# Substitutions in a nanobody designed against a DUF2203 family protein

The target is a DUF2203 family protein from the Nitrospinae/Tectomicrobia group.

Target sequence: MSKKYFTVEEANRLLPEIIPILRRLMRLHRSISTIAPREVKRLARSRAQNGGSAQGNRYLHDYRQFRSWLLRLQEMGVLLKDVEQGLIDFPHLREGREVYLCWQLGEKGITYWHEIHAGYAGRQPL

Starting nanobody (VHH), numbered sequentially along the chain: QVQLQESGGGLEQAGDSLRLSCAASGLNFIFDPSGWFRQAPGKEREFVAYINPVLETTYYTNSVKGRFTISRDNAKNTVYLQMNSLKPEDTAVYYCARTRSLGDSTSEGYFTYWGQGTQVTVSS

Backbone model:
Amino acid sequence: MSKKYFTVEEANRLLPEIIPILRRLMRLHRSISTIAPREVKRLARSRAQNGGSAQGNRYLHDYRQFRSWLLRLQEMGVLLKDVEQGLIDFPHLREGREVYLCWQLGEKGITYWHEIHAGYAGRQPL
Amino acid sequence: QVQLQESGGGLEQAGDSLRLSCAASGLNFIFDPSGWFRQAPGKEREFVAYINPVLETTYYTNSVKGRFTISRDNAKNTVYLQMNSLKPEDTAVYYCARTRSLGDSTSEGYFTYWGQGTQVTVSS
Repeated sequence: MSKKYFTVEEANRLLPEIIPILRRLMRLHRSISTIAPREVKRLARSRAQNGGSAQGNRYLHDYRQFRSWLLRLQEMGVLLKDVEQGLIDFPHLREGREVYLCWQLGEKGITYWHEIHAGYAGRQPL
Repeated sequence: QVQLQESGGGLEQAGDSLRLSCAASGLNFIFDPSGWFRQAPGKEREFVAYINPVLETTYYTNSVKGRFTISRDNAKNTVYLQMNSLKPEDTAVYYCARTRSLGDSTSEGYFTYWGQGTQVTVSS
């Protein structure tokens, strides 16, 4: 199965769809991270008791929503590199080799790229 | 600060089983994917196994499918590699790895956190 590579124009066309998905992922990530330590501890202690809780139900709901939205990004062929910083990479071919187009939430469009191993810190202007 | 610590390596006979563990600190264990890689003497480090807790996916390199199983213990923030039916060609230093990148990838460059490795030696 061939890998999807984006031109700058293709990546820019996806940003309006990506932005609301990414904002939901960031919101859900924060919500889950606030609840998760208690839920893990509670589940470990209450293994013999089969009840749910309102907070446990919200945790499971939020986690399923997070999975659903993350699958949506993956199906589009984009890479969520850092959910806390809102960092997205797009596979791209530059002079016949694979690189990433790099975009962070808040930037108006795709204006940077980087080598696969360089990450955000090594990004260069297009 | 993220630290990964492998344990459980050792010397085994062909056909035996061994379980590797990787305890993590400083990472959010319910989101971050984990992987196992290995490096035999004189060879490049290669992918072995991968687990993504959010997407509920696992991947294995072909030579270990059906013999190795990756798993997680959320309460202990620990990832395991159960290695059954060991072969001499499984001899390598095994590294656990973690990433904040939440989409699936088995590429070594996708992982930013690495343990120091644990030696597994399998004699015939």

All structures and changes in binding described here are computed predictions, unconfirmed by experiment.

## Trial 1: F31L

With F31L in CDR1, the nanobody is predicted to bind more weakly than the starting design, which remains the template, the best design so far. Phe31 rests against target His29, Ile32 and Phe66. Leucine keeps these partners and adds Tyr63, but may fill the site less well than a flat aromatic ring. Binder Ile30 and Asp104 also lose their backbone hydrogen bonds to target Tyr63 and Gln74.

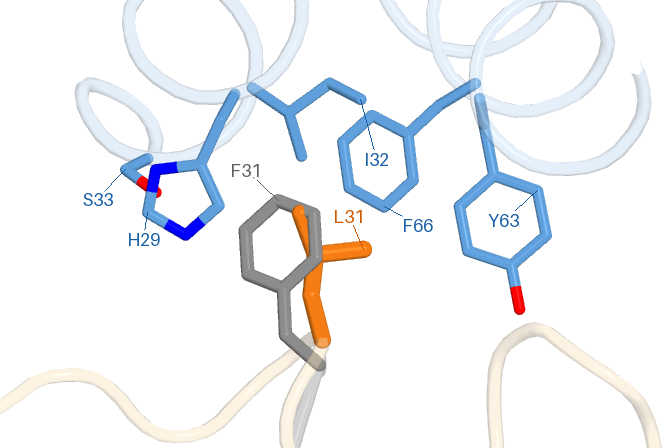
F31L, with the old side chain in gray, the new one in orange and target His29, Ile32, Ser33, Tyr63 and Phe66 in blue. These views use one predicted model apiece and draw its polar contacts as dashes; only those that persist from model to model count as bonds in the text.

## Trial 2: V54I

The CDR2 substitution V54I comes out far behind in the prediction. Both residues contact target Tyr63, Phe66, Arg67 and Leu70 and form a backbone hydrogen bond to Arg67. The losses appear in CDR1, where Phe31 leaves target His29 and Phe66 and Ile30 loses its bond to Tyr63. The extra carbon may displace this neighboring loop.

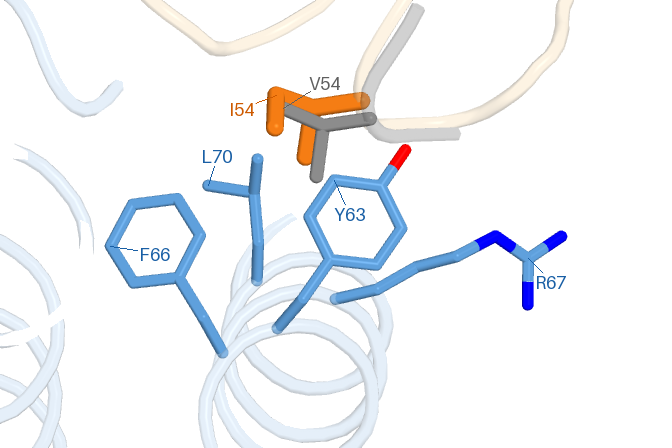
V54I beside target Tyr63, Phe66, Arg67 and Leu70.

## Trial 3: R100K and G109S

When R100K and G109S are made together in CDR3, the modelled interface improves, and both enter the template. Lys100 gives up arginine's salt bridge to target Glu84 and only grazes that region, while Ser109 settles against target His117, which glycine scarcely reached. The serine contact is a plausible source of the gain, but neither substitution is tested alone.

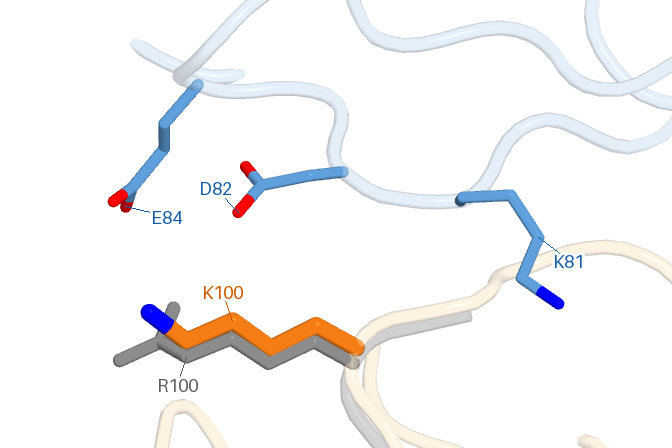
R100K near target Lys81, Asp82 and Glu84.

## Trial 4: I30S

I30S in CDR1 makes the modelled interface deteriorate sharply. Ile30 lies against target Tyr59 and hydrogen-bonds through its backbone to Tyr63, whereas serine merely brushes Pro37. Binder Phe31 also loses target His29 and Phe66, and binder Asn28 loses its bond to Ser33. The hydrophobic side chain probably anchors the loop in a way that a small polar one cannot.

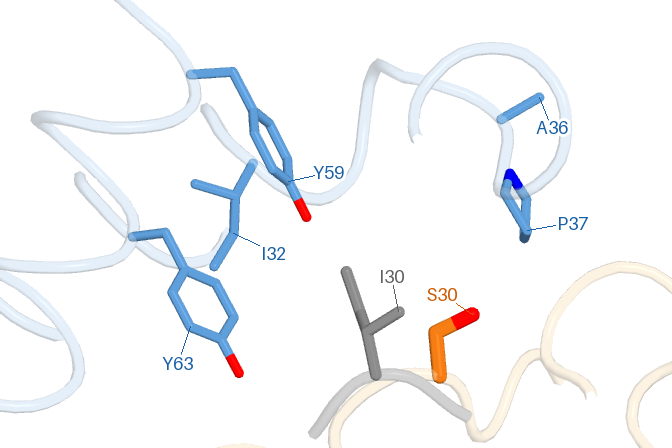
I30S with target Ile32, Ala36, Pro37, Tyr59 and Tyr63.

## Trial 5: D104Y

The design carrying D104Y in CDR3 is predicted to bind more weakly than the template. The backbone hydrogen bond from Asp104 to target Gln74 disappears, and tyrosine makes only glancing contact with Leu79. New links from binder Lys100 to target Glu84 and from binder Gly103 to target Leu80 apparently do not compensate for a bulky ring with little to rest on.

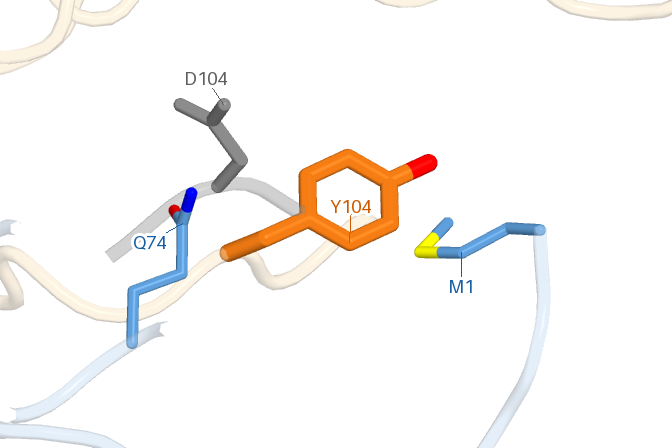
D104Y with target Met1 and Gln74.

## Trial 6: F31W

F31W enlarges the aromatic side chain in CDR1 and falls far behind in the prediction. Tryptophan retains target Ile32 but loses His29 and Phe66, and the adjacent binder Ile30 parts from target Tyr59 and Tyr63. Since leucine also fares poorly, the site seems sensitive to both size and shape.

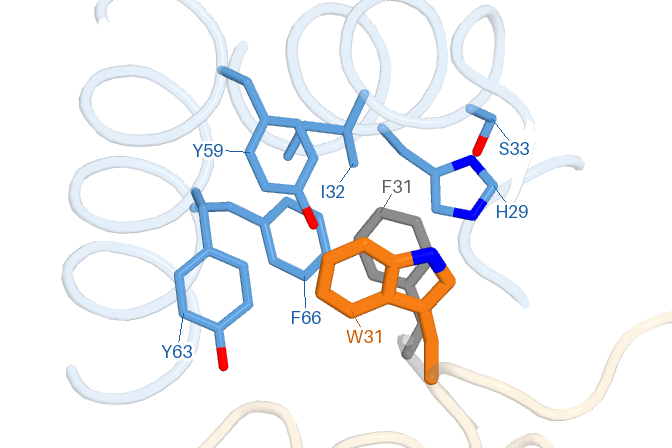
F31W among target His29, Ile32, Ser33, Tyr59, Tyr63 and Phe66.

## Trial 7: K100E

After the charge reversal K100E in CDR3, the nanobody is predicted to bind much more weakly. Lys100 sits loosely beside target Leu80, Lys81, Asp82 and Glu84, while glutamate only skims Lys81. Repulsion from Asp82 and Glu84 is a likely cause, since charges interact without close contact. Hydrogen bonds from binder Asn28 and Pro53 to target Ser33 and Tyr63 are lost as well.

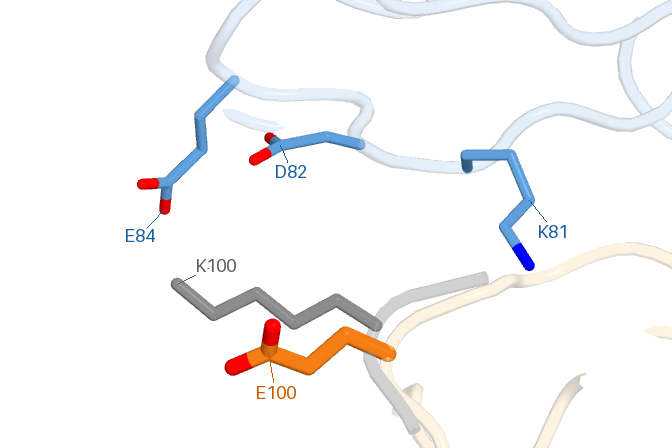
K100E near target Lys81, Asp82 and Glu84.

## Trial 8: S109D

S109D in CDR3 comes out about level in the prediction, so the template keeps serine. Aspartate preserves the contact with target His117, adds a hydrogen bond to it and reaches Ile116. These additions bring no evident benefit, perhaps because taking a carboxylate partly out of water offsets them.

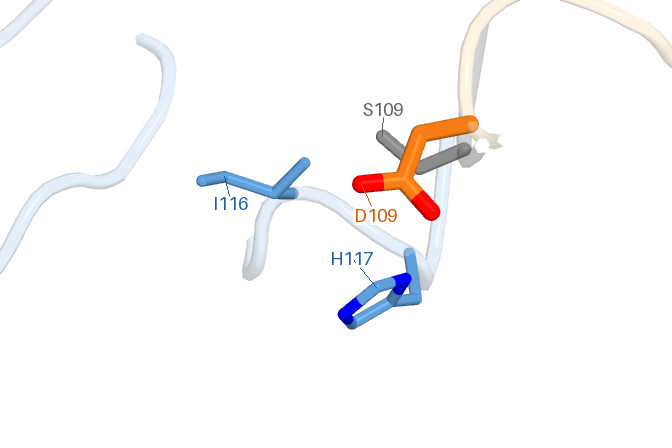
S109D beside target Ile116 and His117.

## Trial 9: Y110E

With Y110E in CDR3, the nanobody is predicted to bind more tightly, and this design becomes the template. Tyr110 made only marginal contact with target Lys81. Glutamate forms a salt bridge with that lysine and a hydrogen bond to target Tyr100. The gain probably comes from exchanging an underused ring for a complementary charge.

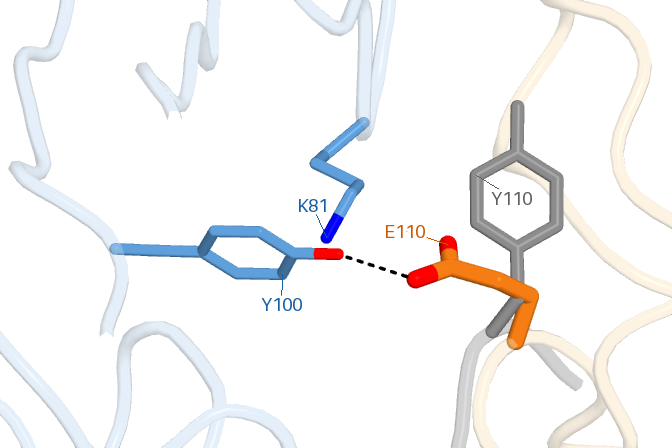
Y110E with target Lys81 and Tyr100.

## Trial 10: N28Q

N28Q in CDR1 leaves predicted binding essentially unchanged and is not retained. In the current template, Asn28 lightly touches target His29 and Glu84, and the longer glutamine is just as loosely placed near Pro37. Neither amide appears to contribute much.

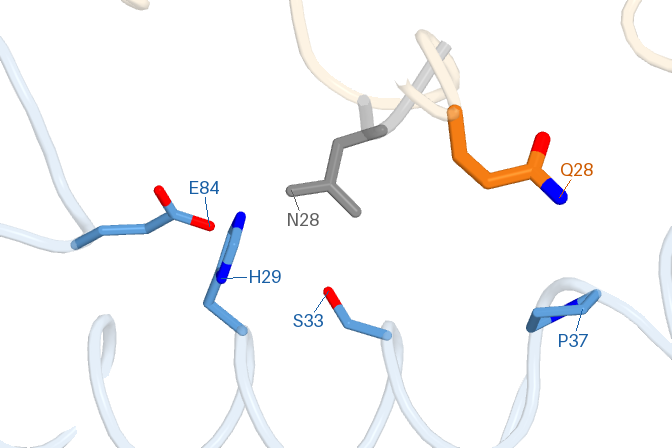
N28Q with target His29, Ser33, Pro37 and Glu84.

## Trial 11: P53Y

The modelled interface deteriorates with P53Y in CDR2. The backbone of Pro53 accepts a hydrogen bond from target Tyr63, and the new tyrosine leans against that residue instead. Binder Ile30 loses its interactions with target Tyr59 and Tyr63, and binder Val54 also loses Tyr63. Compact, rigid proline may leave its neighbors better placed on this helix.

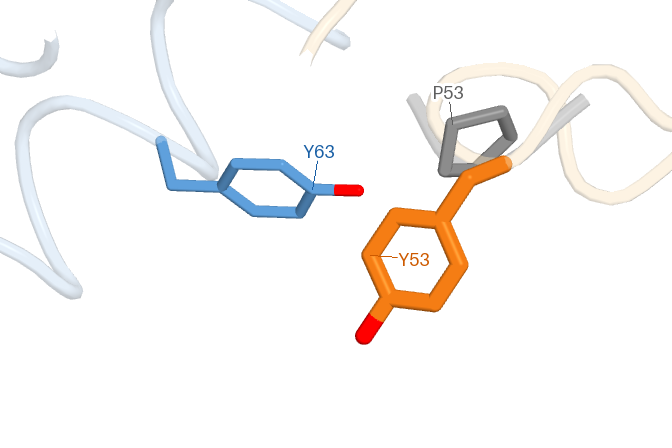
P53Y beside target Tyr63.

## Trial 12: F31W and L102I

Combining F31W in CDR1 with L102I in CDR3 puts the design far behind in the prediction. Trp31 gains a hydrogen bond to target His29 but again loses Phe66. Ile102 keeps leucine's contacts with target Phe66, Leu70 and Val83 and its backbone bond to Leu80. Tryptophan was already unfavorable alone, so this pair cannot show what isoleucine contributes.

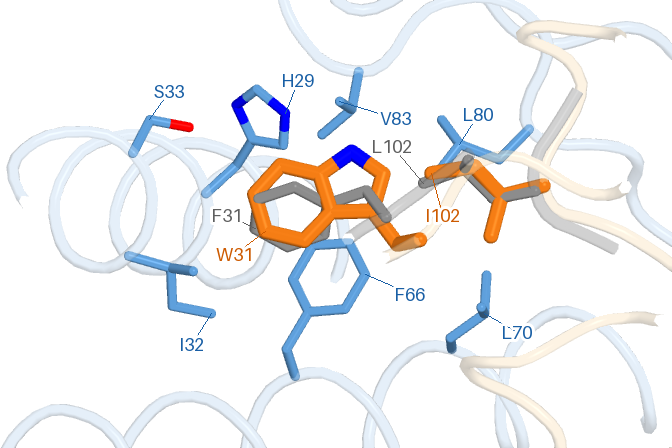
F31W and L102I with target His29, Ile32, Ser33, Phe66, Leu70, Leu80 and Val83.

## Trial 13: L102V

Shortening the CDR3 leucine through L102V gives a nanobody predicted to bind far more weakly. Valine keeps the backbone bond to target Leu80 and touches Leu70 and Leu80, but no longer reaches Phe66 or Val83. It appears too short to fill this hydrophobic pocket between the target's helices and strand.

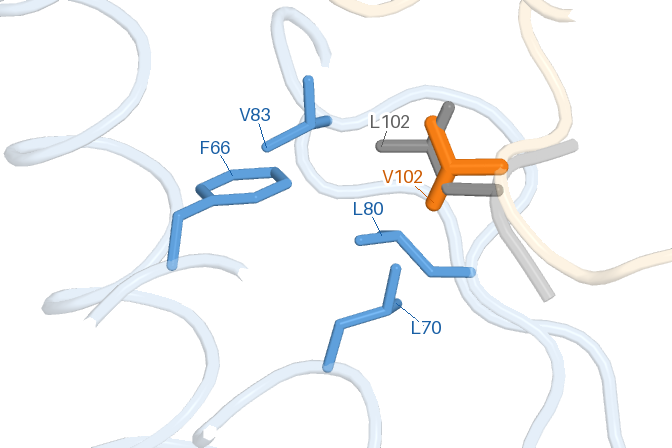
L102V among target Phe66, Leu70, Leu80 and Val83.

## Trial 14: L102I

On its own, L102I makes the modelled interface deteriorate severely. Isoleucine has the same target partners as leucine, so its contacts do not explain the result. Elsewhere, binder Val54 loses target Tyr63 and binder Ile30 gains Ile32. Like valine, isoleucine branches next to the backbone, a shape that may sit badly in the pocket.

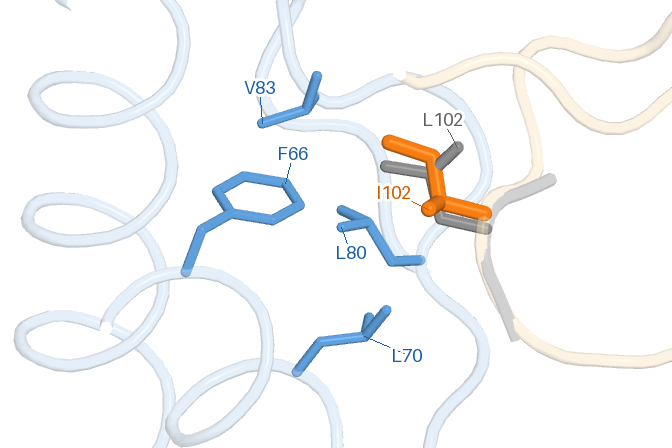
L102I among target Phe66, Leu70, Leu80 and Val83.

## Trial 15: L102H and S109N

The CDR3 pair L102H and S109N comes out far behind in the prediction. His102 contacts target Phe66, Leu70 and Leu80 but loses Val83, while Asn109 adds a hydrogen bond to the backbone of target His117. The nanobody shifts on the target, and its Ile30 and Val54 lose their links to Tyr63. A polar ring in a hydrophobic pocket is the likelier cause, although the two effects are not separated.

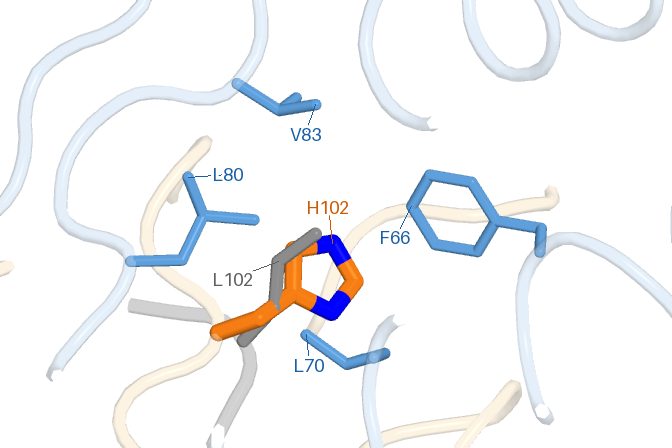
L102H among target Phe66, Leu70, Leu80 and Val83.

## Trial 16: G103S

G103S in CDR3 comes out ahead in the prediction and joins the template. Glycine hardly engaged target Gln74 and Leu80, whereas serine lies against Leu79 and hydrogen-bonds to the backbone of Leu80. Binder Leu102 now also nestles against Leu80. A closer fit along this strand seems to outweigh the lost bond between binder Glu110 and target Tyr100.

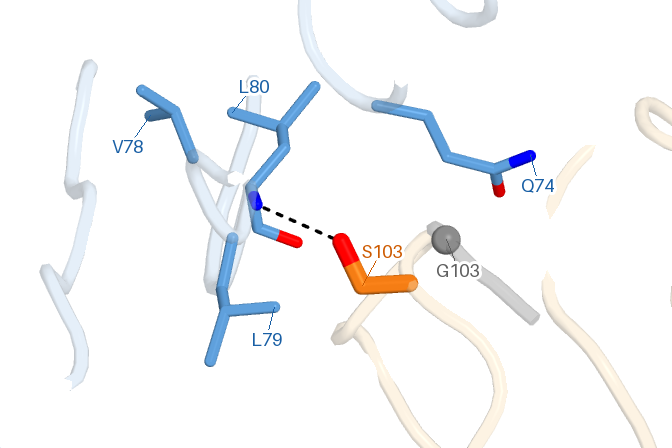
G103S with target Gln74, Val78, Leu79 and Leu80.

## Trial 17: F31Y

With F31Y in CDR1, the nanobody is predicted to bind about as tightly as the template, which keeps phenylalanine. Tyrosine retains target Ile32 and Tyr63 and trades His29 and Phe66 for contact and a hydrogen bond with Tyr59. Binder Ile30 meanwhile exchanges target Tyr59 and Tyr63 for Pro37. The gains and losses appear to cancel.

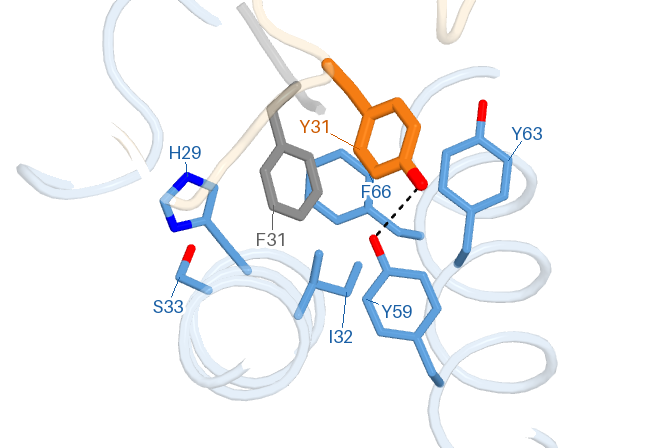
F31Y among target His29, Ile32, Ser33, Tyr59, Tyr63 and Phe66.

## The design with R100K, G103S, G109S and Y110E

The best design is the template established in trial 16, which carries these four CDR3 substitutions and comes out far ahead of the starting nanobody in the prediction. Its interface is modelled with confidence.

Final sequence: QVQLQESGGGLEQAGDSLRLSCAASGLNFIFDPSGWFRQAPGKEREFVAYINPVLETTYYTNSVKGRFTISRDNAKNTVYLQMNSLKPEDTAVYYCARTKSLSDSTSESEFTYWGQGTQVTVSS

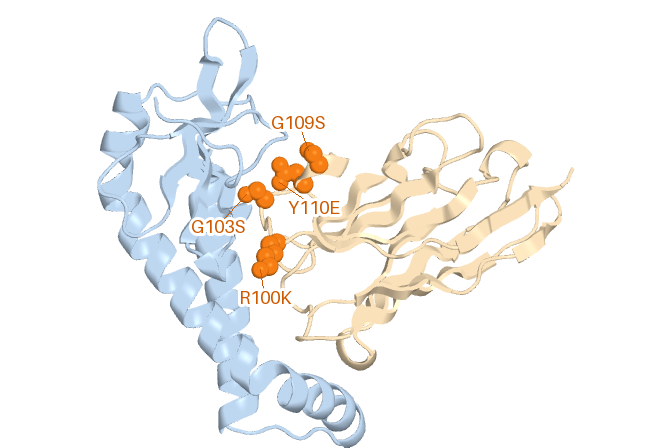
The final complex, with the target in pale blue, the binder in pale orange and the side chains that differ from the start as orange spheres.

## What this target wants from a binder

The predictions favor a closely fitted hydrophobic core against the target helix bearing Tyr59, Tyr63, Phe66 and Leu70. Binder position 102 prefers leucine, which reaches target Phe66, Leu70, Leu80 and Val83. CDR1 does best with hydrophobic Ile30 and a single aromatic ring at 31, either phenylalanine or tyrosine. CDR2 favors compact Pro53 and Val54. Beside them, Leu55 meets target Leu70 and Leu71, and Glu56 pairs with target Arg67, although neither position is varied here.

Around this core, the predicted gains come from polar CDR3 residues that complement the target. A positive residue suits binder position 100, where lysine ends up in a salt bridge with target Glu84, and glutamate suits 110, opposite target Lys81. Serine at 103 engages the target strand at Leu79 and Leu80, and serine or aspartate at 109 serves against target His117.

The predictions disfavor extra bulk at binder positions 53, 54 and 104, leucine or tryptophan at 31, serine at 30, a negative charge at 100, and valine, isoleucine or probably histidine at 102. Within the core, even conservative substitutions that keep the same target partners can greatly weaken predicted binding.